# A minibinder against 7,8-dihydroneopterin aldolase

The target was 7,8-dihydroneopterin aldolase from Flavobacteriales, an enzyme of folate biosynthesis.

Target sequence: MGIVKVTDLLVYGYHGCLKEEAVIGSEYLINIKAWTNIEKAAASDSLADAVDYVLLSDIAKNEMKKRANLLENVVERIITESFKACANIKKLKVCLAKLNPPTNSDAKSVSVSLTRKSK

Starting minibinder, 74 residues: RRRRRRRRRRRRRRRRRRRRRLRRLLLRALRRLKANLPGATEDEMFEILVGFFNGYSESNIRKLFRQYLRRMRQ

Folding the sequences together gives this model.
Amino acid sequence: MGIVKVTDLLVYGYHGCLKEEAVIGSEYLINIKAWTNIEKAAASDSLADAVDYVLLSDIAKNEMKKRANLLENVVERIITESFKACANIKKLKVCLAKLNPPTNSDAKSVSVSLTRKSK
Amino acid sequence: RRRRRRRRRRRRRRRRRRRRRLRRLLLRALRRLKANLPGATEDEMFEILVGFFNGYSESNIRKLFRQYLRRMRQ
């Protein structure tokens, strides 16, 4: 069992409950961690046996284009679509962070993280 | 007495940091706003900024917005 990662994928998005967020938007960082049988892919040298990190990145970017009120909704969609697209994933963790939120709190980011096992 | 002076200095530094942060974020927001709503009037832009930065003082937002407008005219 091993891990395939997408680290600090920078994506611009318009999520949030404020109507002004739909116009102005924010920068987001996405971190994806997929547990999979690395030994099988290493032996076969076949993408069919691997978790394709380009595919995971494209799924995340595509779901980020679909505006949502809650980051939880976006993370759920990324997880669901990733499992649909890649059968080799045994467990998946997705973290979505909104950078420089427009609150007067000095927070550098706010984030939602969800981990799900296959089945 | 020394304790009160130390607390006042920490509060001043925090307030200055927050003001600098708001200035940076507001300028980024203005660039995106102009790109996404190029036909917005100055009043419309200001109202959107106030709504977006809803945890900040409207008077601070107005000051920074007026500084931005003065730069645009030059």

The site on the target comprised a helical stretch bearing E20, E21, V23 and I24, nearby residues including Y12, Y14 and E27, and a loop running from N100 to K108. The binder met it with its first two helices and the loops that follow them. All structures and outcomes described here were computed, and statements about binding express the predicted quality of the interface, untested by experiment.

## The target's helix and its flanks

Step 1 applied A29V/F52M to the starting design, the initial running best. A29, in the binder's first helix, lay against target I24, while F52, in the second, touched target E20, E21, I24 and P102. Predicted affinity decreased sharply, and the binder could not be placed with confidence. A branched valine may have crowded I24 just as the neighbouring ring was lost, but no reliable contacts were available to support this.

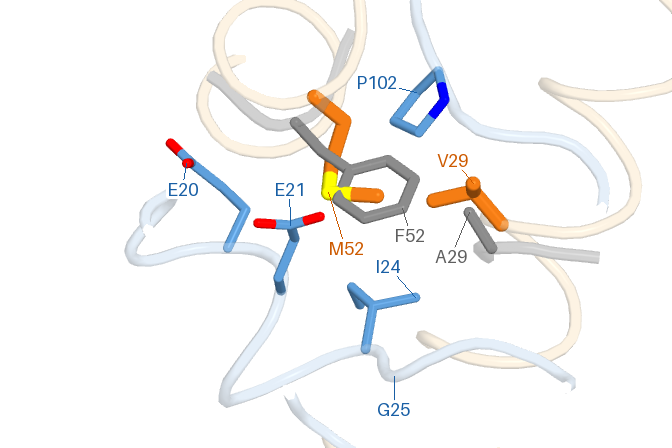
Binder A29V/F52M near target E20, E21, I24 and P102, with old side chains in gray, new ones in orange and target residues in blue. Only one of the repeated predictions is pictured each time, with dashes for its possible hydrogen bonds; the text counts only contacts that most of the models share.

Step 2 combined R32K/F52W. Binder R32, in the first helix, hydrogen-bonded to target Y12 and Y14 and rested on Y12 and I24; F52 spanned the target's helix and P102. The pair lowered predicted affinity. Tryptophan kept the partners of phenylalanine, but lysine retained only the packing, and binder R21 lost its bonds to the backbone of target P101 and T103. The missing hydrogen bonds, the bulkier ring or both could have been responsible.

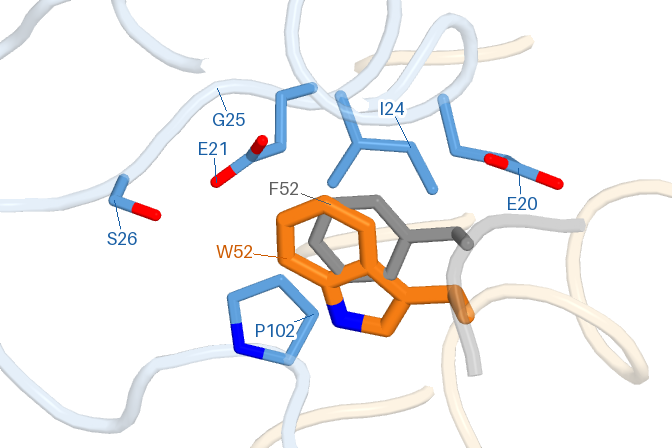
Binder F52W beside target E20, E21, I24 and P102.

Step 3 made R18K/R32Q in the first helix, where R18 formed a salt bridge with target D106 and R32 bonded to the target's tyrosines. Predicted affinity increased, and this design became the running best. K18 kept the bridge and touched target S105, while Q32 preserved the packing and the bond to Y14. Binder R14 also paired with D106 and binder L33 reached I24, although R21 again lost its bonds to P101 and T103. The shorter side chains may have let the helix settle more favorably, but neither replacement could be credited alone.

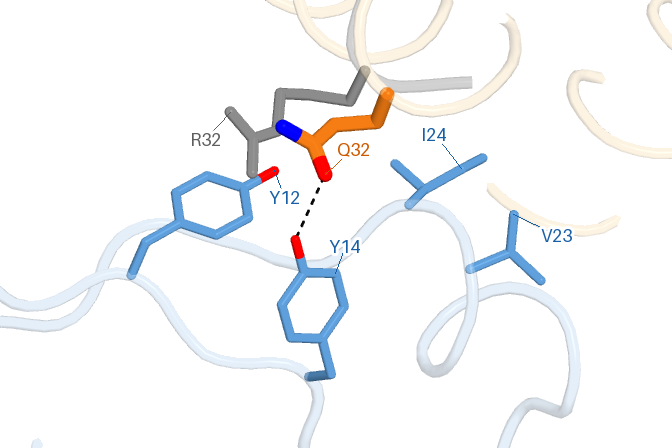
Binder R32Q with target Y12, Y14, V23 and I24.

Step 4 introduced K18S/F52T, exchanging the lysine paired with target D106 and the ring between the target's helix and P102. A large decrease in predicted affinity followed. Serine hydrogen-bonded to target N104, but the bridges from binder positions 14 and 18 to D106 disappeared, and threonine touched only I24. Losing charge pairing and nonpolar coverage together probably outweighed the recovered backbone bonds of binder R21.

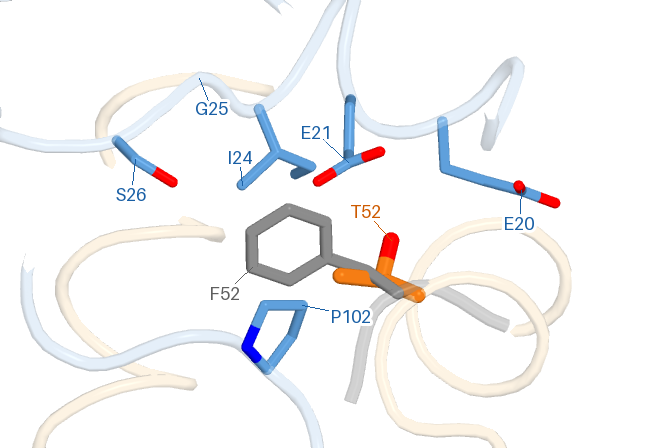
Binder F52T near target E20, E21, I24 and P102.

In step 5, L37A/F52I altered the same ring and a binder loop leucine that leaned on target V23. Predicted affinity fell steeply. Alanine scarcely reached V23, and binder L33 left target I24, although isoleucine retained all the partners of F52. Thinner hydrophobic cover over V23 and I24 was a plausible cause, perhaps compounded by the different shape of isoleucine.

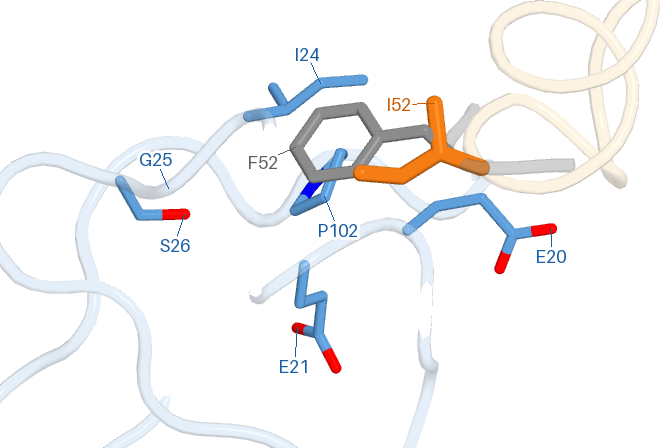
Binder F52I among target E20, E21, I24 and P102.

Step 6 repeated A29V/F52M, now in the design carrying R18K/R32Q, where both original residues still met target I24. Predicted affinity again decreased greatly, with no dependable binding arrangement. The pair thus appeared poorly tolerated in either background.

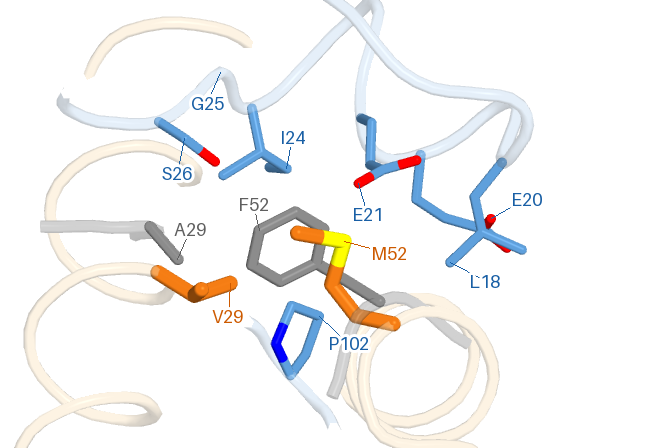
Binder A29V/F52M with target L18, E20, E21, I24 and P102.

## The target loop around P102 and D106

Step 7 tested R28K/Y56R. In the running best, R28 of the first helix touched target Y12 and formed a salt bridge with E27, while Y56, in a binder loop, lay against target P102 and S105. The result was a decrease in predicted affinity. K28 kept the bridge but lost Y12. R56 paired with target D106 in place of the tyrosine's packing, while binder R14 lost D106 and binder F53 lost P102. The design seemed to have surrendered packing merely to trade one salt bridge for another.

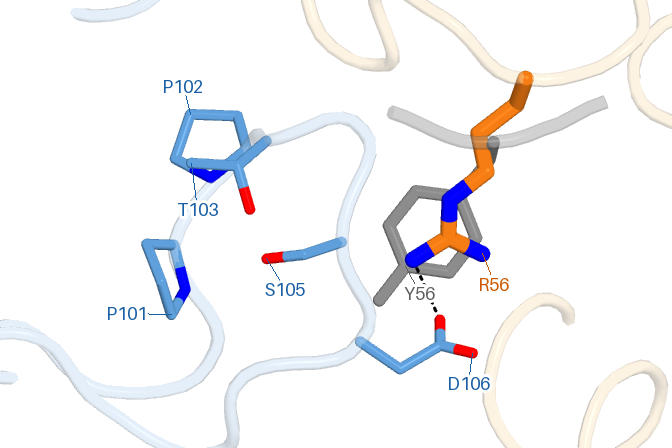
Binder Y56R beside target P102, S105 and D106.

Step 8, F52M/Y56D, replaced two aromatic binder residues that shared target P102 as a partner. Predicted affinity decreased. Methionine maintained the contacts of F52, but aspartate found no lasting partner, and binder R14 and F53 again lost D106 and P102, respectively. A short acidic side chain probably suited the neighbourhood of D106 poorly. Because F52M permitted a defined complex here, suspicion for the earlier loss of one fell on A29V or its combination with methionine.

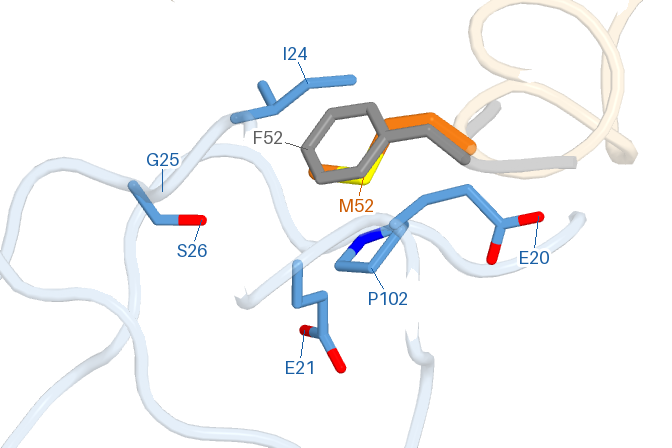
Binder F52M near target E20, E21, I24 and P102.

Step 9 made the single replacement N54Q in the loop after the binder's second helix, where asparagine touched target T103. Predicted affinity rose. Glutamine kept T103 and reached target L18, and its backbone formed a hydrogen bond with that of P102, although binder F53 lost contact with that proline. The extra methylene apparently let the side chain extend to L18 while the two backbones aligned. The running best now carried R18K/R32Q/N54Q.

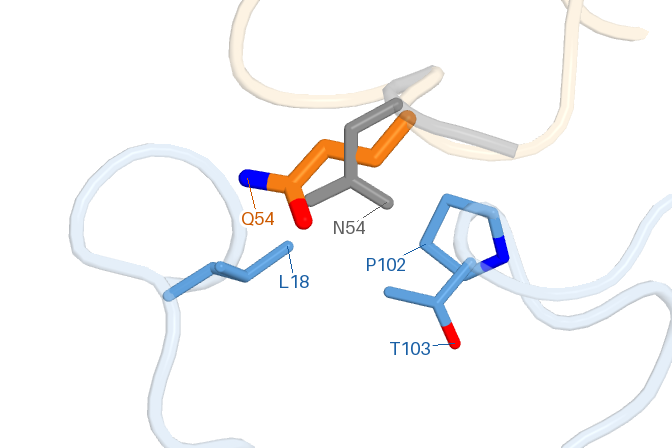
Binder N54Q with target L18, P102 and T103.

## The target's tyrosines, the surface beside I24 and the binder's periphery

Step 10 introduced Q32L. The binder's glutamine lay against target Y12, Y14 and I24 and hydrogen-bonded to Y14. This replacement decreased predicted affinity. Leucine retained Y12 and I24 but lost Y14; nearby, binder L33 moved from I24 to V23 and binder R28 left Y12. New hydrogen bonds from binder N36 to Y14 and from the Q54 backbone to target N104 did not compensate. Position 32 seemed to need its own bond to Y14, which lysine had also lacked in step 2.

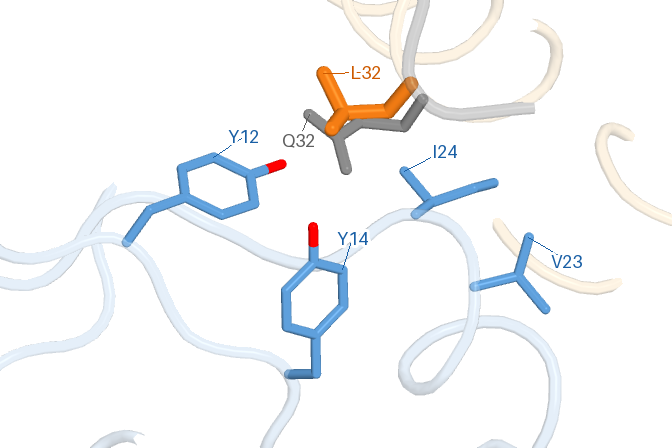
Binder Q32L beside target Y12, Y14, V23 and I24.

In step 11, F52Y added a hydroxyl to the binder ring that touched target E20, E21, I24 and P102. Predicted affinity was essentially unchanged, so the running best kept phenylalanine. Tyrosine preserved the packing and added hydrogen bonds to target S26 and the G25 backbone. Those bonds may only have repaid the cost of removing the hydroxyl from water.

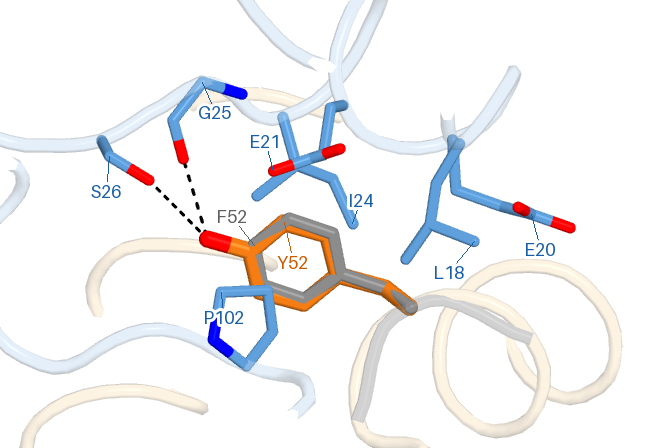
Binder F52Y among target E20, E21, I24, G25, S26 and P102.

Step 12 made R4A early in the binder's first helix, where arginine had no persistent contact with the target. Predicted affinity stayed about level, and the replacement was not retained. Alanine likewise had no partner, suggesting that this position contributed little to the interface.

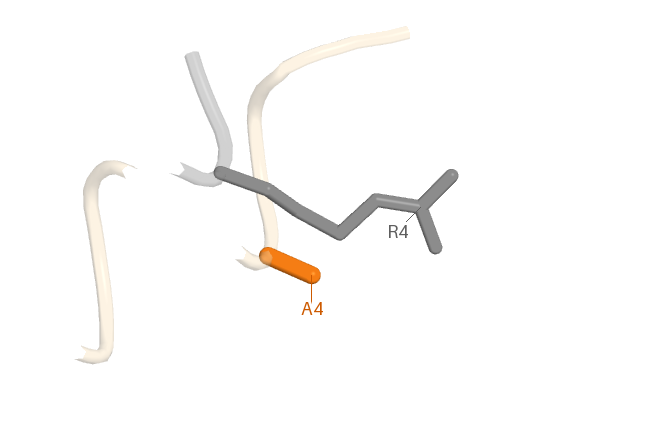
Binder R4A, with no target residue close enough to be drawn.

Step 13 combined K18R/F52Y, changing the binder's lysine at target D106 and its ring beside I24 and P102. No appreciable change in predicted affinity resulted, and neither replacement was kept. Arginine maintained the salt bridge and tyrosine bonded as before, while binder R28 lost its packing on Y12. Since F52Y alone had been neutral, either positive residue appeared adequate at position 18.

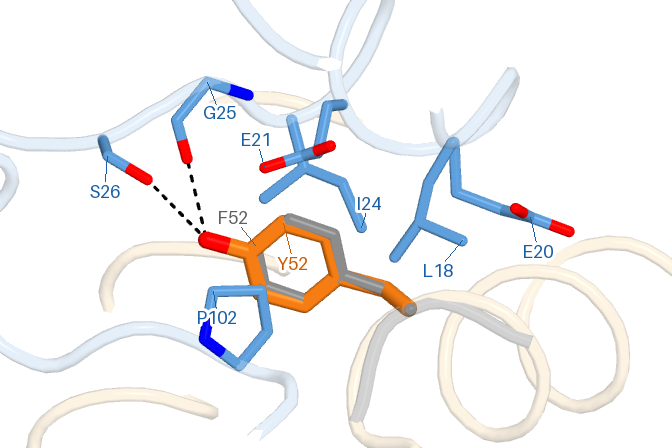
Binder F52Y near target E20, E21, I24, G25, S26 and P102.

Step 14 placed K63R in the binder's third helix, at a lysine that did not steadily engage the target. Predicted affinity remained much the same, leaving the running best in place. Arginine also made no stable contact, and a replacement that conserved charge outside the interface presumably had little to disturb.

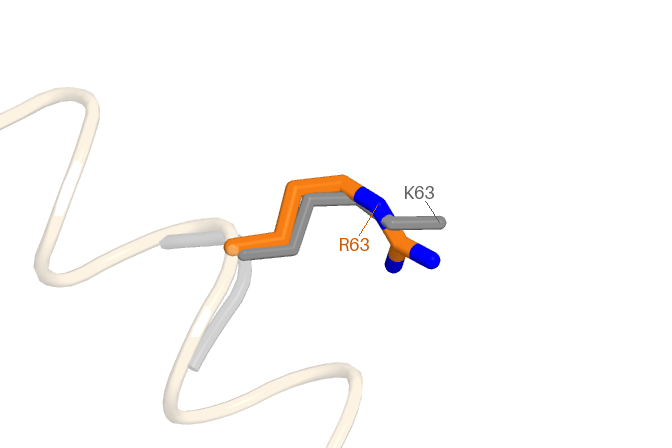
Binder K63R, with no target residue near enough to show.

Step 15 joined R1G/F52Y. The binder's terminal arginine had no regular target partner, whereas F52 lay between the target's helix and P102. Predicted affinity held roughly steady, and the pair was not carried forward. Glycine remained unengaged, and tyrosine again bonded to target G25 and S26, consistent with its neutral effect alone.

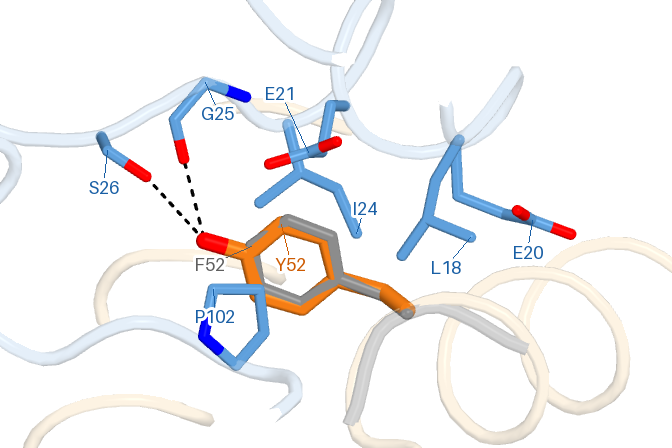
Binder F52Y with target E20, E21, I24, G25, S26 and P102.

Step 16 tested F52V, putting a small branched side chain where the ring met target E20, E21, I24 and P102. Predicted affinity decreased. Valine reached only E20 and P102. Binder F53 regained P102, but Q54 lost both its packing on L18 and its backbone bond to P102. The ring therefore seemed both to cover the target's helix and to support the adjacent binder loop.

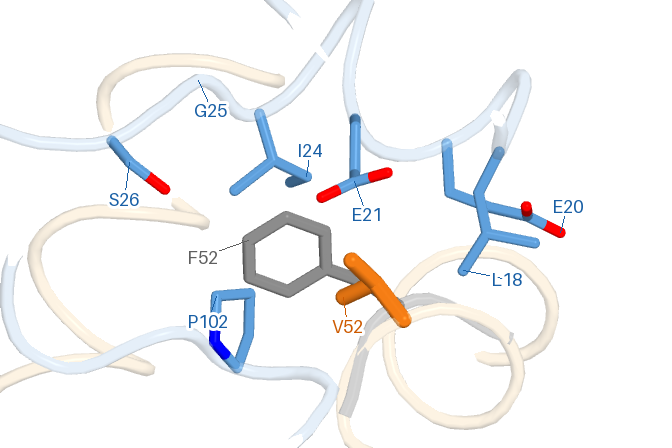
Binder F52V beside target L18, E20, E21, I24 and P102.

## The interface as a whole

The best design overall was that of step 9, carrying R18K/R32Q/N54Q. Its predicted affinity exceeded that of the start, and its interface was modelled with confidence.

Final sequence: RRRRRRRRRRRRRRRRRKRRRLRRLLLRALRQLKANLPGATEDEMFEILVGFFQGYSESNIRKLFRQYLRRMRQ

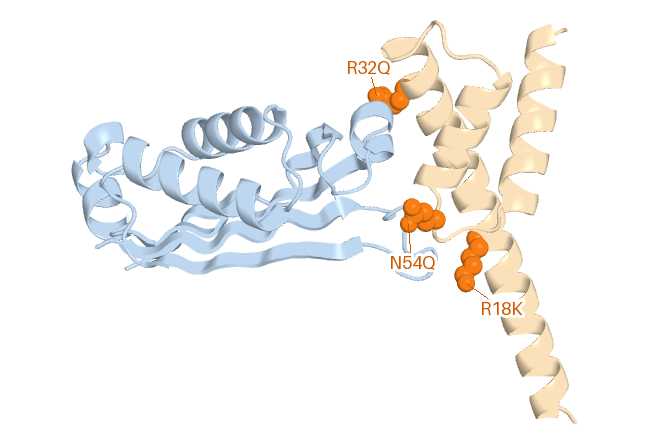
The final complex, with the target in pale blue, the binder in pale orange and the side chains changed by R18K/R32Q/N54Q as orange spheres.

The predictions favored a hydrophobic centre over target V23 and I24, supplied by binder A29, L33, L37, I48 and F52. Position 52 was best served by phenylalanine or tyrosine, spanning the target's helix and P102. Valine there lowered predicted affinity on its own; methionine, isoleucine, threonine and tryptophan appeared only in unfavorable pairs, so their individual effects remained uncertain.

Around that centre, the predictions favored glutamine at binder position 32, to pack and hydrogen-bond at target Y14, and glutamine at 54, to reach L18 while its backbone paired with P102. They accepted lysine or arginine at 18 opposite D106, and were indifferent to the replacements tried at 1, 4 and 63. They argued against leucine at 32 and, on the weaker evidence of paired replacements, against enlarging A29, shortening L37, removing the charge at 18, or giving up the packing of R28 and Y56.